Swapping side chains on a minibinder for 5-formyltetrahydrofolate cyclo-ligase

The target is 5-formyltetrahydrofolate cyclo-ligase from Nitrososphaera, possibly a single domain of it: MARRDALAPLDIEQQSVLVQESVAQSKEFEQAQVIGAYYPKGSEVRTALLIGIAKDQGKKVALPRTEGSDMRFYEYEPADKLVQGNFGIMEPAPKRLVQHIDLVLVPGVAFDRKGCRIGYGKGYYDRFISEGRSSFSMGLAYSIQIVNEGLPSGRLDRKLDALATENGIMYF

The starting binder is: SMEEERRKLLKELRKFKATFGKKSEEGKMLQRLERILEKAKTREHFDAAADLVEKHMAMFAAQ

Every structure and every verdict on binding here comes from computer prediction, and none has been measured.

Problem: Binder H45, in helix 3, lies against target G52, I53 and D56 and hydrogen-bonds to D56. In what direction, if any, would H45R move predicted binding?

Solution: Sharply downward. Arginine keeps those neighbours and forms a salt bridge with D56, but binder K41 loses its backbone hydrogen bond to that aspartate. The longer side chain may disturb the adjacent loop.

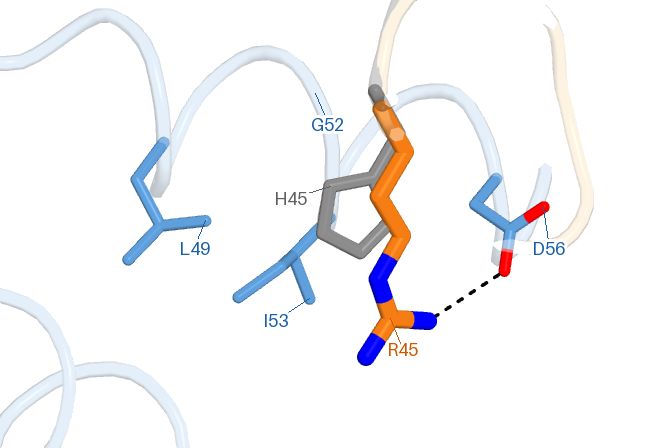
H45R near target G52, I53 and D56, with the old side chain gray, the new one orange and target residues blue. Throughout, dashed lines are the polar contacts of just the one model drawn; only those that persist from model to model count as bonds in the text.

Problem: Binder M29, in helix 2, rests on target Q14. Does M29L sacrifice predicted binding strength?

Solution: Yes, heavily. The variant cannot be placed reliably on the target, so its contacts are unknown. Branched leucine may fit poorly where flexible methionine lies.

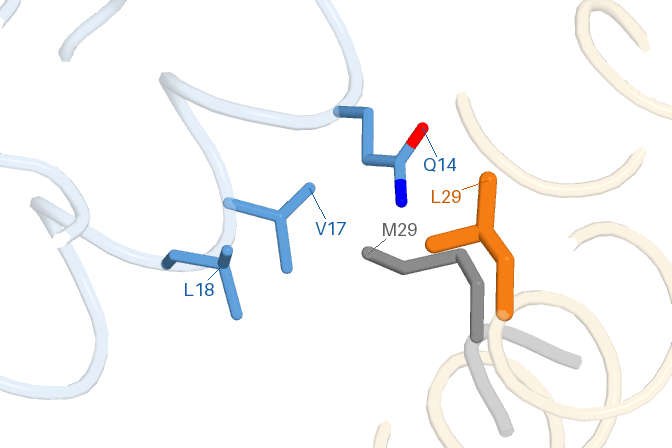
M29L with target Q14, V17 and L18.

Problem: Binder I36, in helix 2, sits against target E21 and L49. Does I36L improve predicted recognition of the target?

Solution: No, recognition worsens greatly. Leucine touches the same two residues, so the contacts leave the drop unexplained.

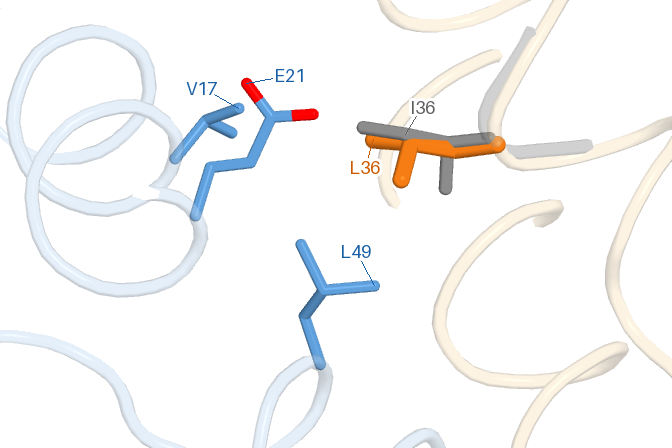
I36L with target V17, E21 and L49.

Problem: Binder A48, in helix 3, touches the target's own A48. After A48V, does predicted binding go down?

Solution: No, it goes up, and this variant becomes the current lead. Valine keeps that contact and adds target L49, probably filling a small hydrophobic gap.

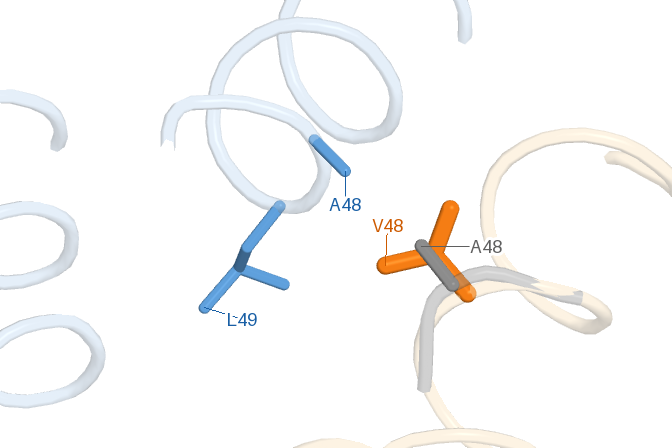
A48V with target A48 and L49.

Problem: Binder A40, in a loop, only grazes target D56. Which way, if at all, would A40E move predicted binding?

Solution: Steeply downward, and no trustworthy arrangement of the complex emerges. Repulsion between the new glutamate and D56 is a plausible contributor.

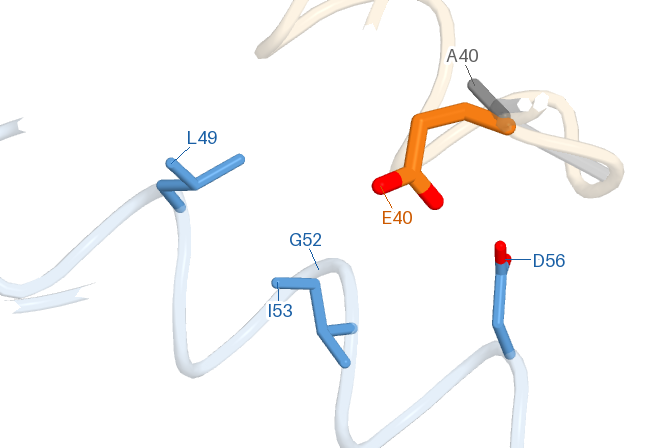
A40E laid onto the earlier design's pose, near target I53 and D56.

Problem: In the current lead, which carries A48V, binder I36 still meets target E21 and L49. Does I36L sacrifice predicted strength in this setting?

Solution: Yes, strength is sacrificed. Leucine keeps L49 but lets go of E21. Since it also fares poorly with both contacts intact, isoleucine's shape probably matters more than that one contact.

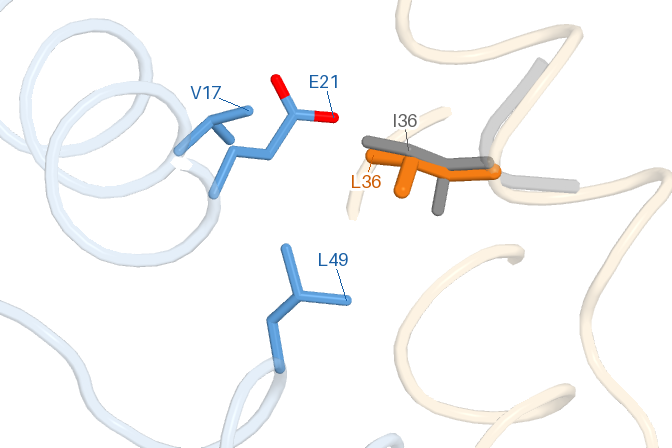
I36L with target V17, E21 and L49.

Problem: Binder A40 sits in its loop at the fringe of target D56. Does A40V confer better predicted recognition?

Solution: No, recognition worsens. Valine makes no more than the same faint contact. With glutamate also disfavored, this loop position may simply suit a small residue.

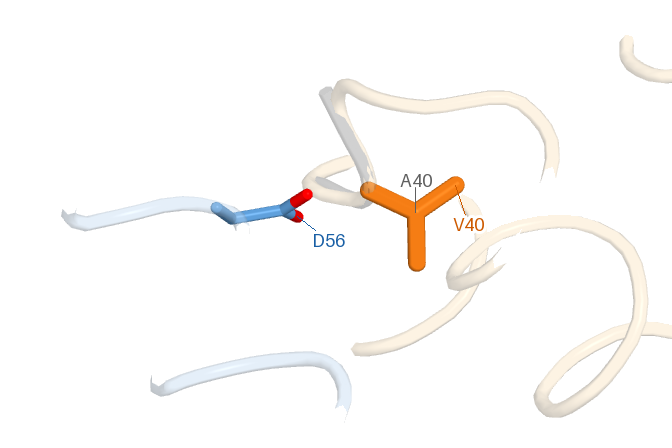
A40V beside target D56.

Problem: Binder K55, in helix 3, lies along target E13 and forms a salt bridge with it. Does predicted binding fall after K55E?

Solution: Yes, a long way. Glutamate still touches E13, but two negative charges now sit close together, presumably turning attraction into repulsion.

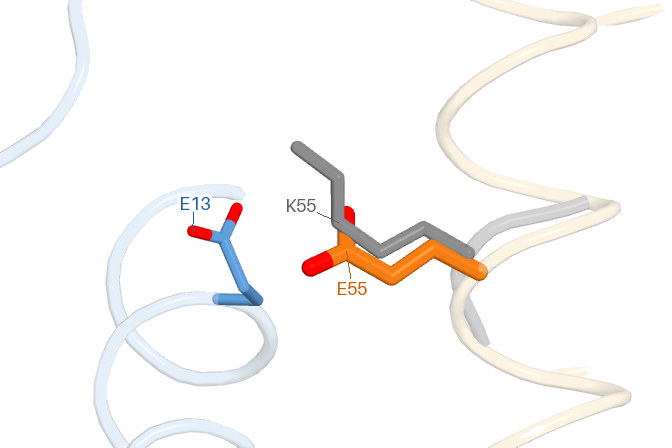
K55E beside target E13.

Problem: Binder F60, in helix 3, leans on target L10 and Q14. In what direction, if any, would F60Y move predicted binding?

Solution: Upward, so F60Y joins A48V in the current lead. Tyrosine retains both contacts and adds a hydrogen bond to Q14. Its hydroxyl likely suits a spot where a greasy leucine meets a polar amide.

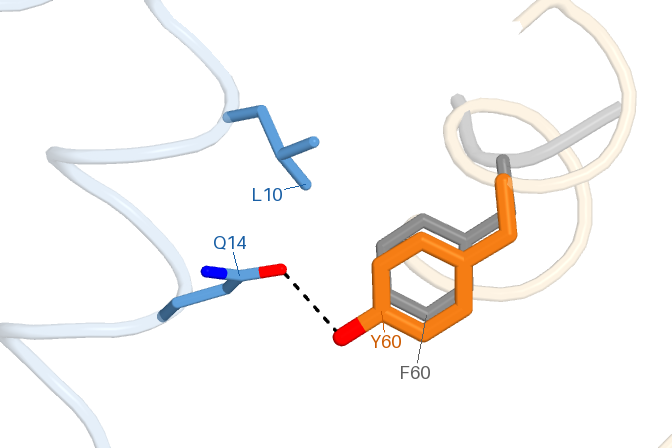
F60Y with target L10 and Q14.

Problem: Binder E25, in helix 2, has no consistent contact with the target. Does E25I sacrifice predicted strength?

Solution: No, strength is roughly preserved, and the current lead keeps E25. Isoleucine just brushes target Q14, apparently too lightly to matter.

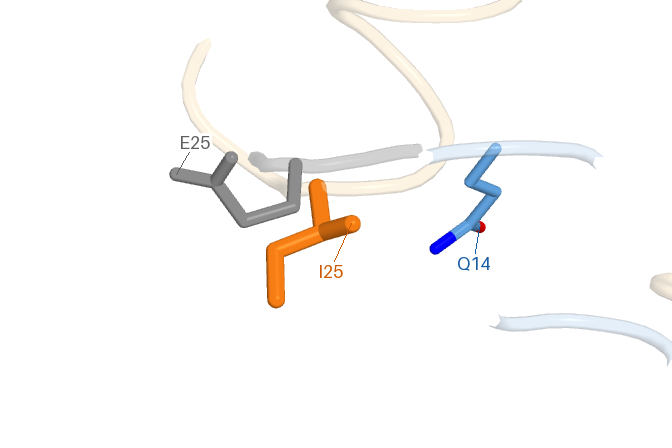
E25I near target Q14.

Problem: Binder V48 nestles against target A48 and L49. Does V48M improve predicted recognition?

Solution: No, recognition is much worse. Methionine keeps target A48 but trades L49 for I51. Taken with alanine and valine, this suggests that the site wants compact bulk aimed at L49.

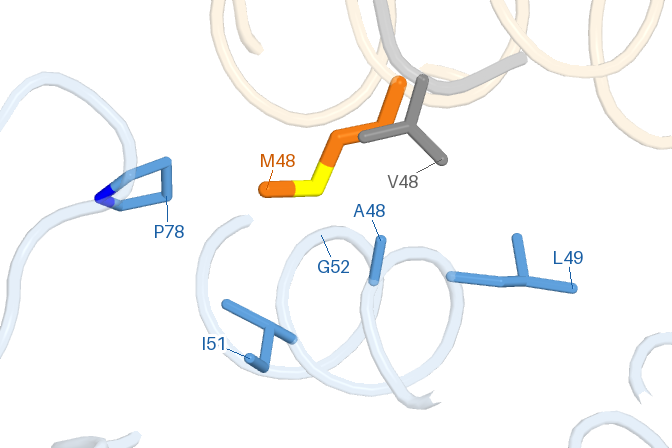
V48M with target A48, L49 and I51.

Problem: Binder R32, in helix 2, rests on target L18 and E21 and makes a salt bridge to E21. After R32K, does predicted binding go down?

Solution: Yes, it goes down. Lysine touches both residues, but the salt bridge is gone. Positive charge alone seems insufficient without arginine's reach and broad tip.

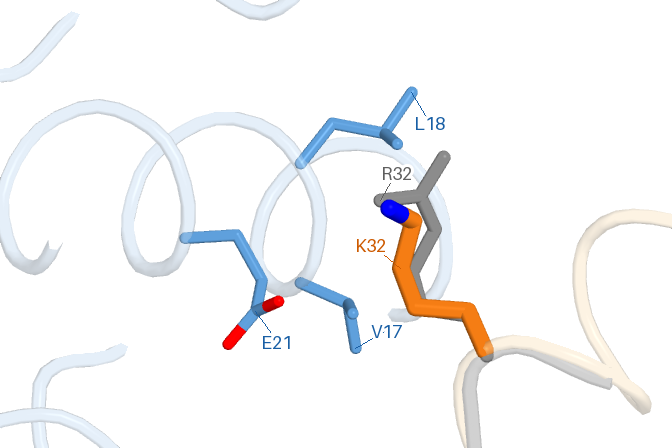
R32K with target L18 and E21.

Problem: Binder R32 spans target L18 and E21, pairing with the charge of E21. Which way, if at all, would R32N move predicted binding?

Solution: Far downward. Asparagine hydrogen-bonds to E21 but gives up the packing and the salt bridge, and binder K55 no longer packs against target E13. A short, neutral side chain probably cannot replace either arginine's length or its charge.

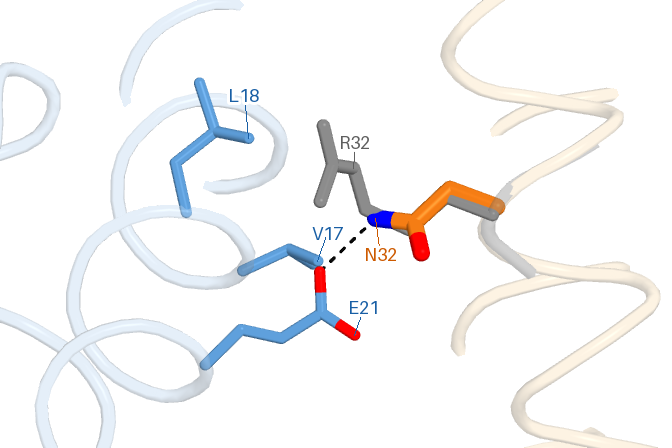
R32N with target L18 and E21.

Problem: Binder K41, in the loop, touches target D56 and hydrogen-bonds to it through the backbone. Does K41I sacrifice predicted strength?

Solution: Yes, a great deal. Isoleucine preserves both interactions, yet the distant salt bridge from binder K55 to target E13 disappears. The local contacts do not explain this, though the binder may have shifted.

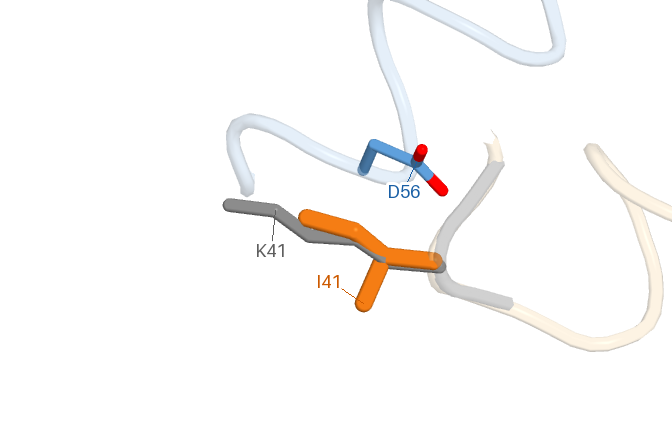
K41I beside target D56.

Problem: In the current lead, with A48V/F60Y, binder M29 covers target Q14, V17 and L18. Does M29L improve predicted recognition here?

Solution: No, recognition worsens. Leucine reaches only V17. Both attempts at this swap are consistent with a need for methionine's longer, unbranched chain.

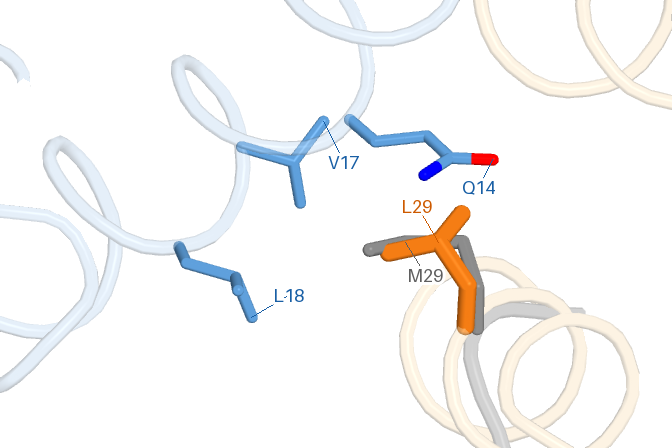
M29L with target Q14, V17 and L18.

Problem: Binder H56, in helix 3, touches target E13. Does predicted binding drop after H56F?

Solution: No, it rises, and H56F is carried into the current lead. Phenylalanine contacts target L10, E13, Q14 and V17. Binder I36 loses target E21 and binder L52 loses V17, but the larger nonpolar ring seems to repay that by covering more of the target helix.

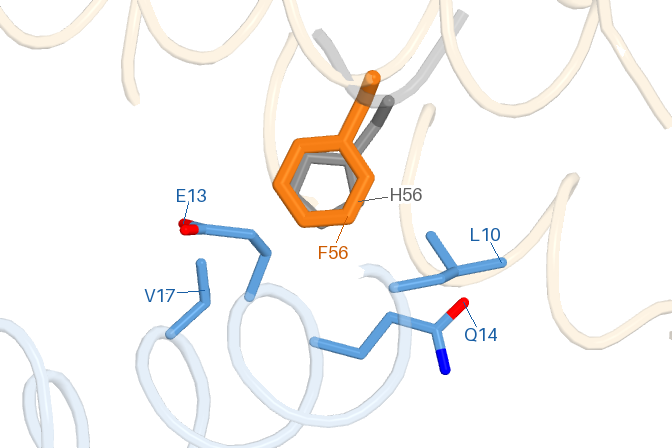
H56F with target L10, E13, Q14 and V17.

Problem: Binder Q63, the last residue of the chain, hardly reaches target L10. In what direction, if any, would Q63F move predicted binding?

Solution: Downward. Phenylalanine does settle against L10, so the contacts do not account for the loss. An added hydrophobic contact is no guarantee of a predicted gain.

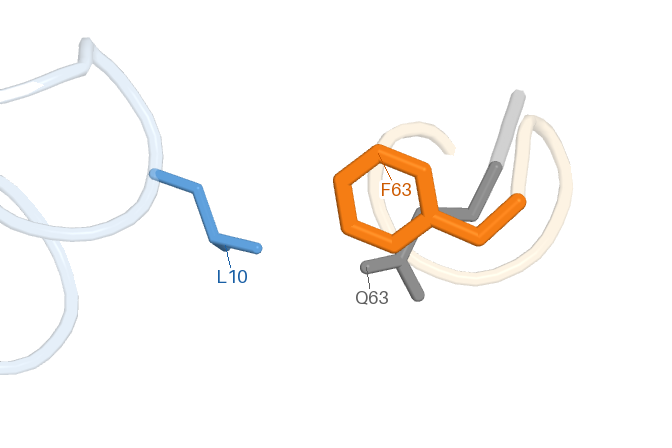
Q63F beside target L10.

Problem: Binder I36 now rests on target L49 alone. Does I36K sacrifice predicted strength?

Solution: Yes, severely, and the position of the binder becomes uncertain. A charge is probably unwelcome against L49, at a site where even leucine is a poor substitute.

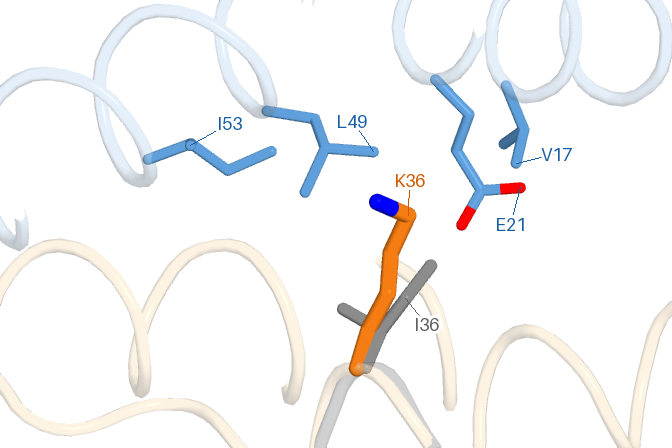
I36K laid onto the earlier design's pose, near target E21 and L49.

Problem: Binder R32 still lies on target L18 and holds its salt bridge with E21. Does R32I confer improved predicted recognition?

Solution: No, recognition worsens sharply. Isoleucine only skims target V17, L18 and E21, and binder I36 regaining E21 does not compensate. Like lysine and asparagine, it makes no salt bridge, which points to that pairing as a key part of arginine's role.

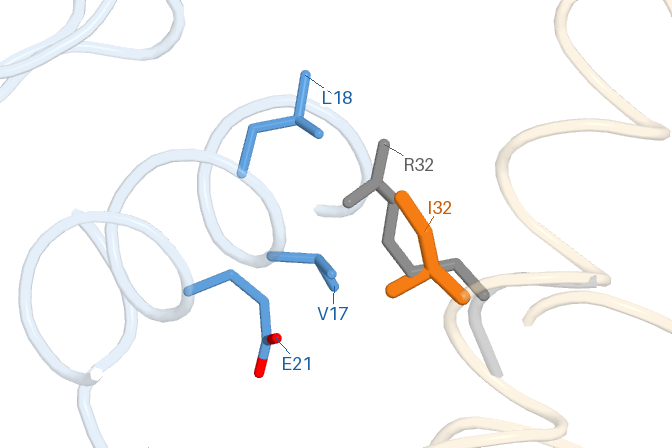
R32I with target V17, L18 and E21.

The best design overall carries A48V/H56F/F60Y. It has a confidently modelled interface and is predicted to bind far better than the starting binder. Its sequence is: SMEEERRKLLKELRKFKATFGKKSEEGKMLQRLERILEKAKTREHFDVAADLVEKFMAMYAAQ

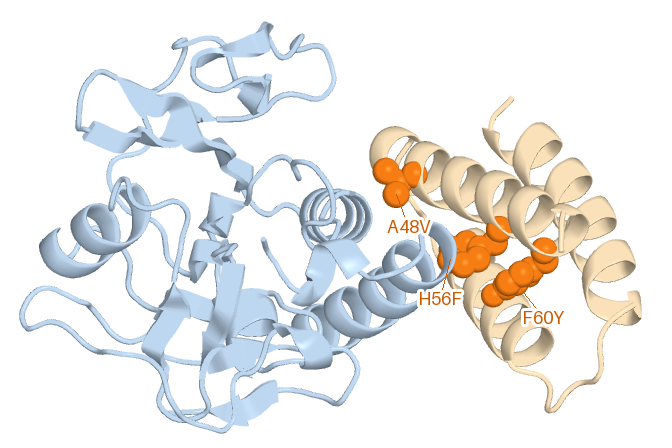
The whole final complex, with the target pale blue, the binder pale orange and the side chains that differ from the start as orange spheres.

Against this target, the predictions favor well-fitted hydrophobic packing supported by specific polar links. Along the target helix bearing L10, Q14 and V17, they favor a nonpolar ring at binder position 56, a tyrosine at 60 that can hydrogen-bond to Q14, and a flexible methionine at 29. Around target A48 and L49, they favor compact, beta-branched binder side chains, valine at 48 and isoleucine at 36. Binder L52 and M59 add packing, though neither is varied here.

The target's acidic residues each have favored partners: binder K55 for E13, binder R32 for E21, and the hydrogen bonds of binder K41, T42 and H45 for D56, with a small alanine nearby at 40.

The predictions argue against placing acids beside target E13 or D56, replacing binder R32 with something shorter, or putting lysine at binder position 36. They also disfavor longer side chains at 45 and 48, isoleucine at 41, a ring at 63, and leucine as a seemingly conservative stand-in at 29 or 36.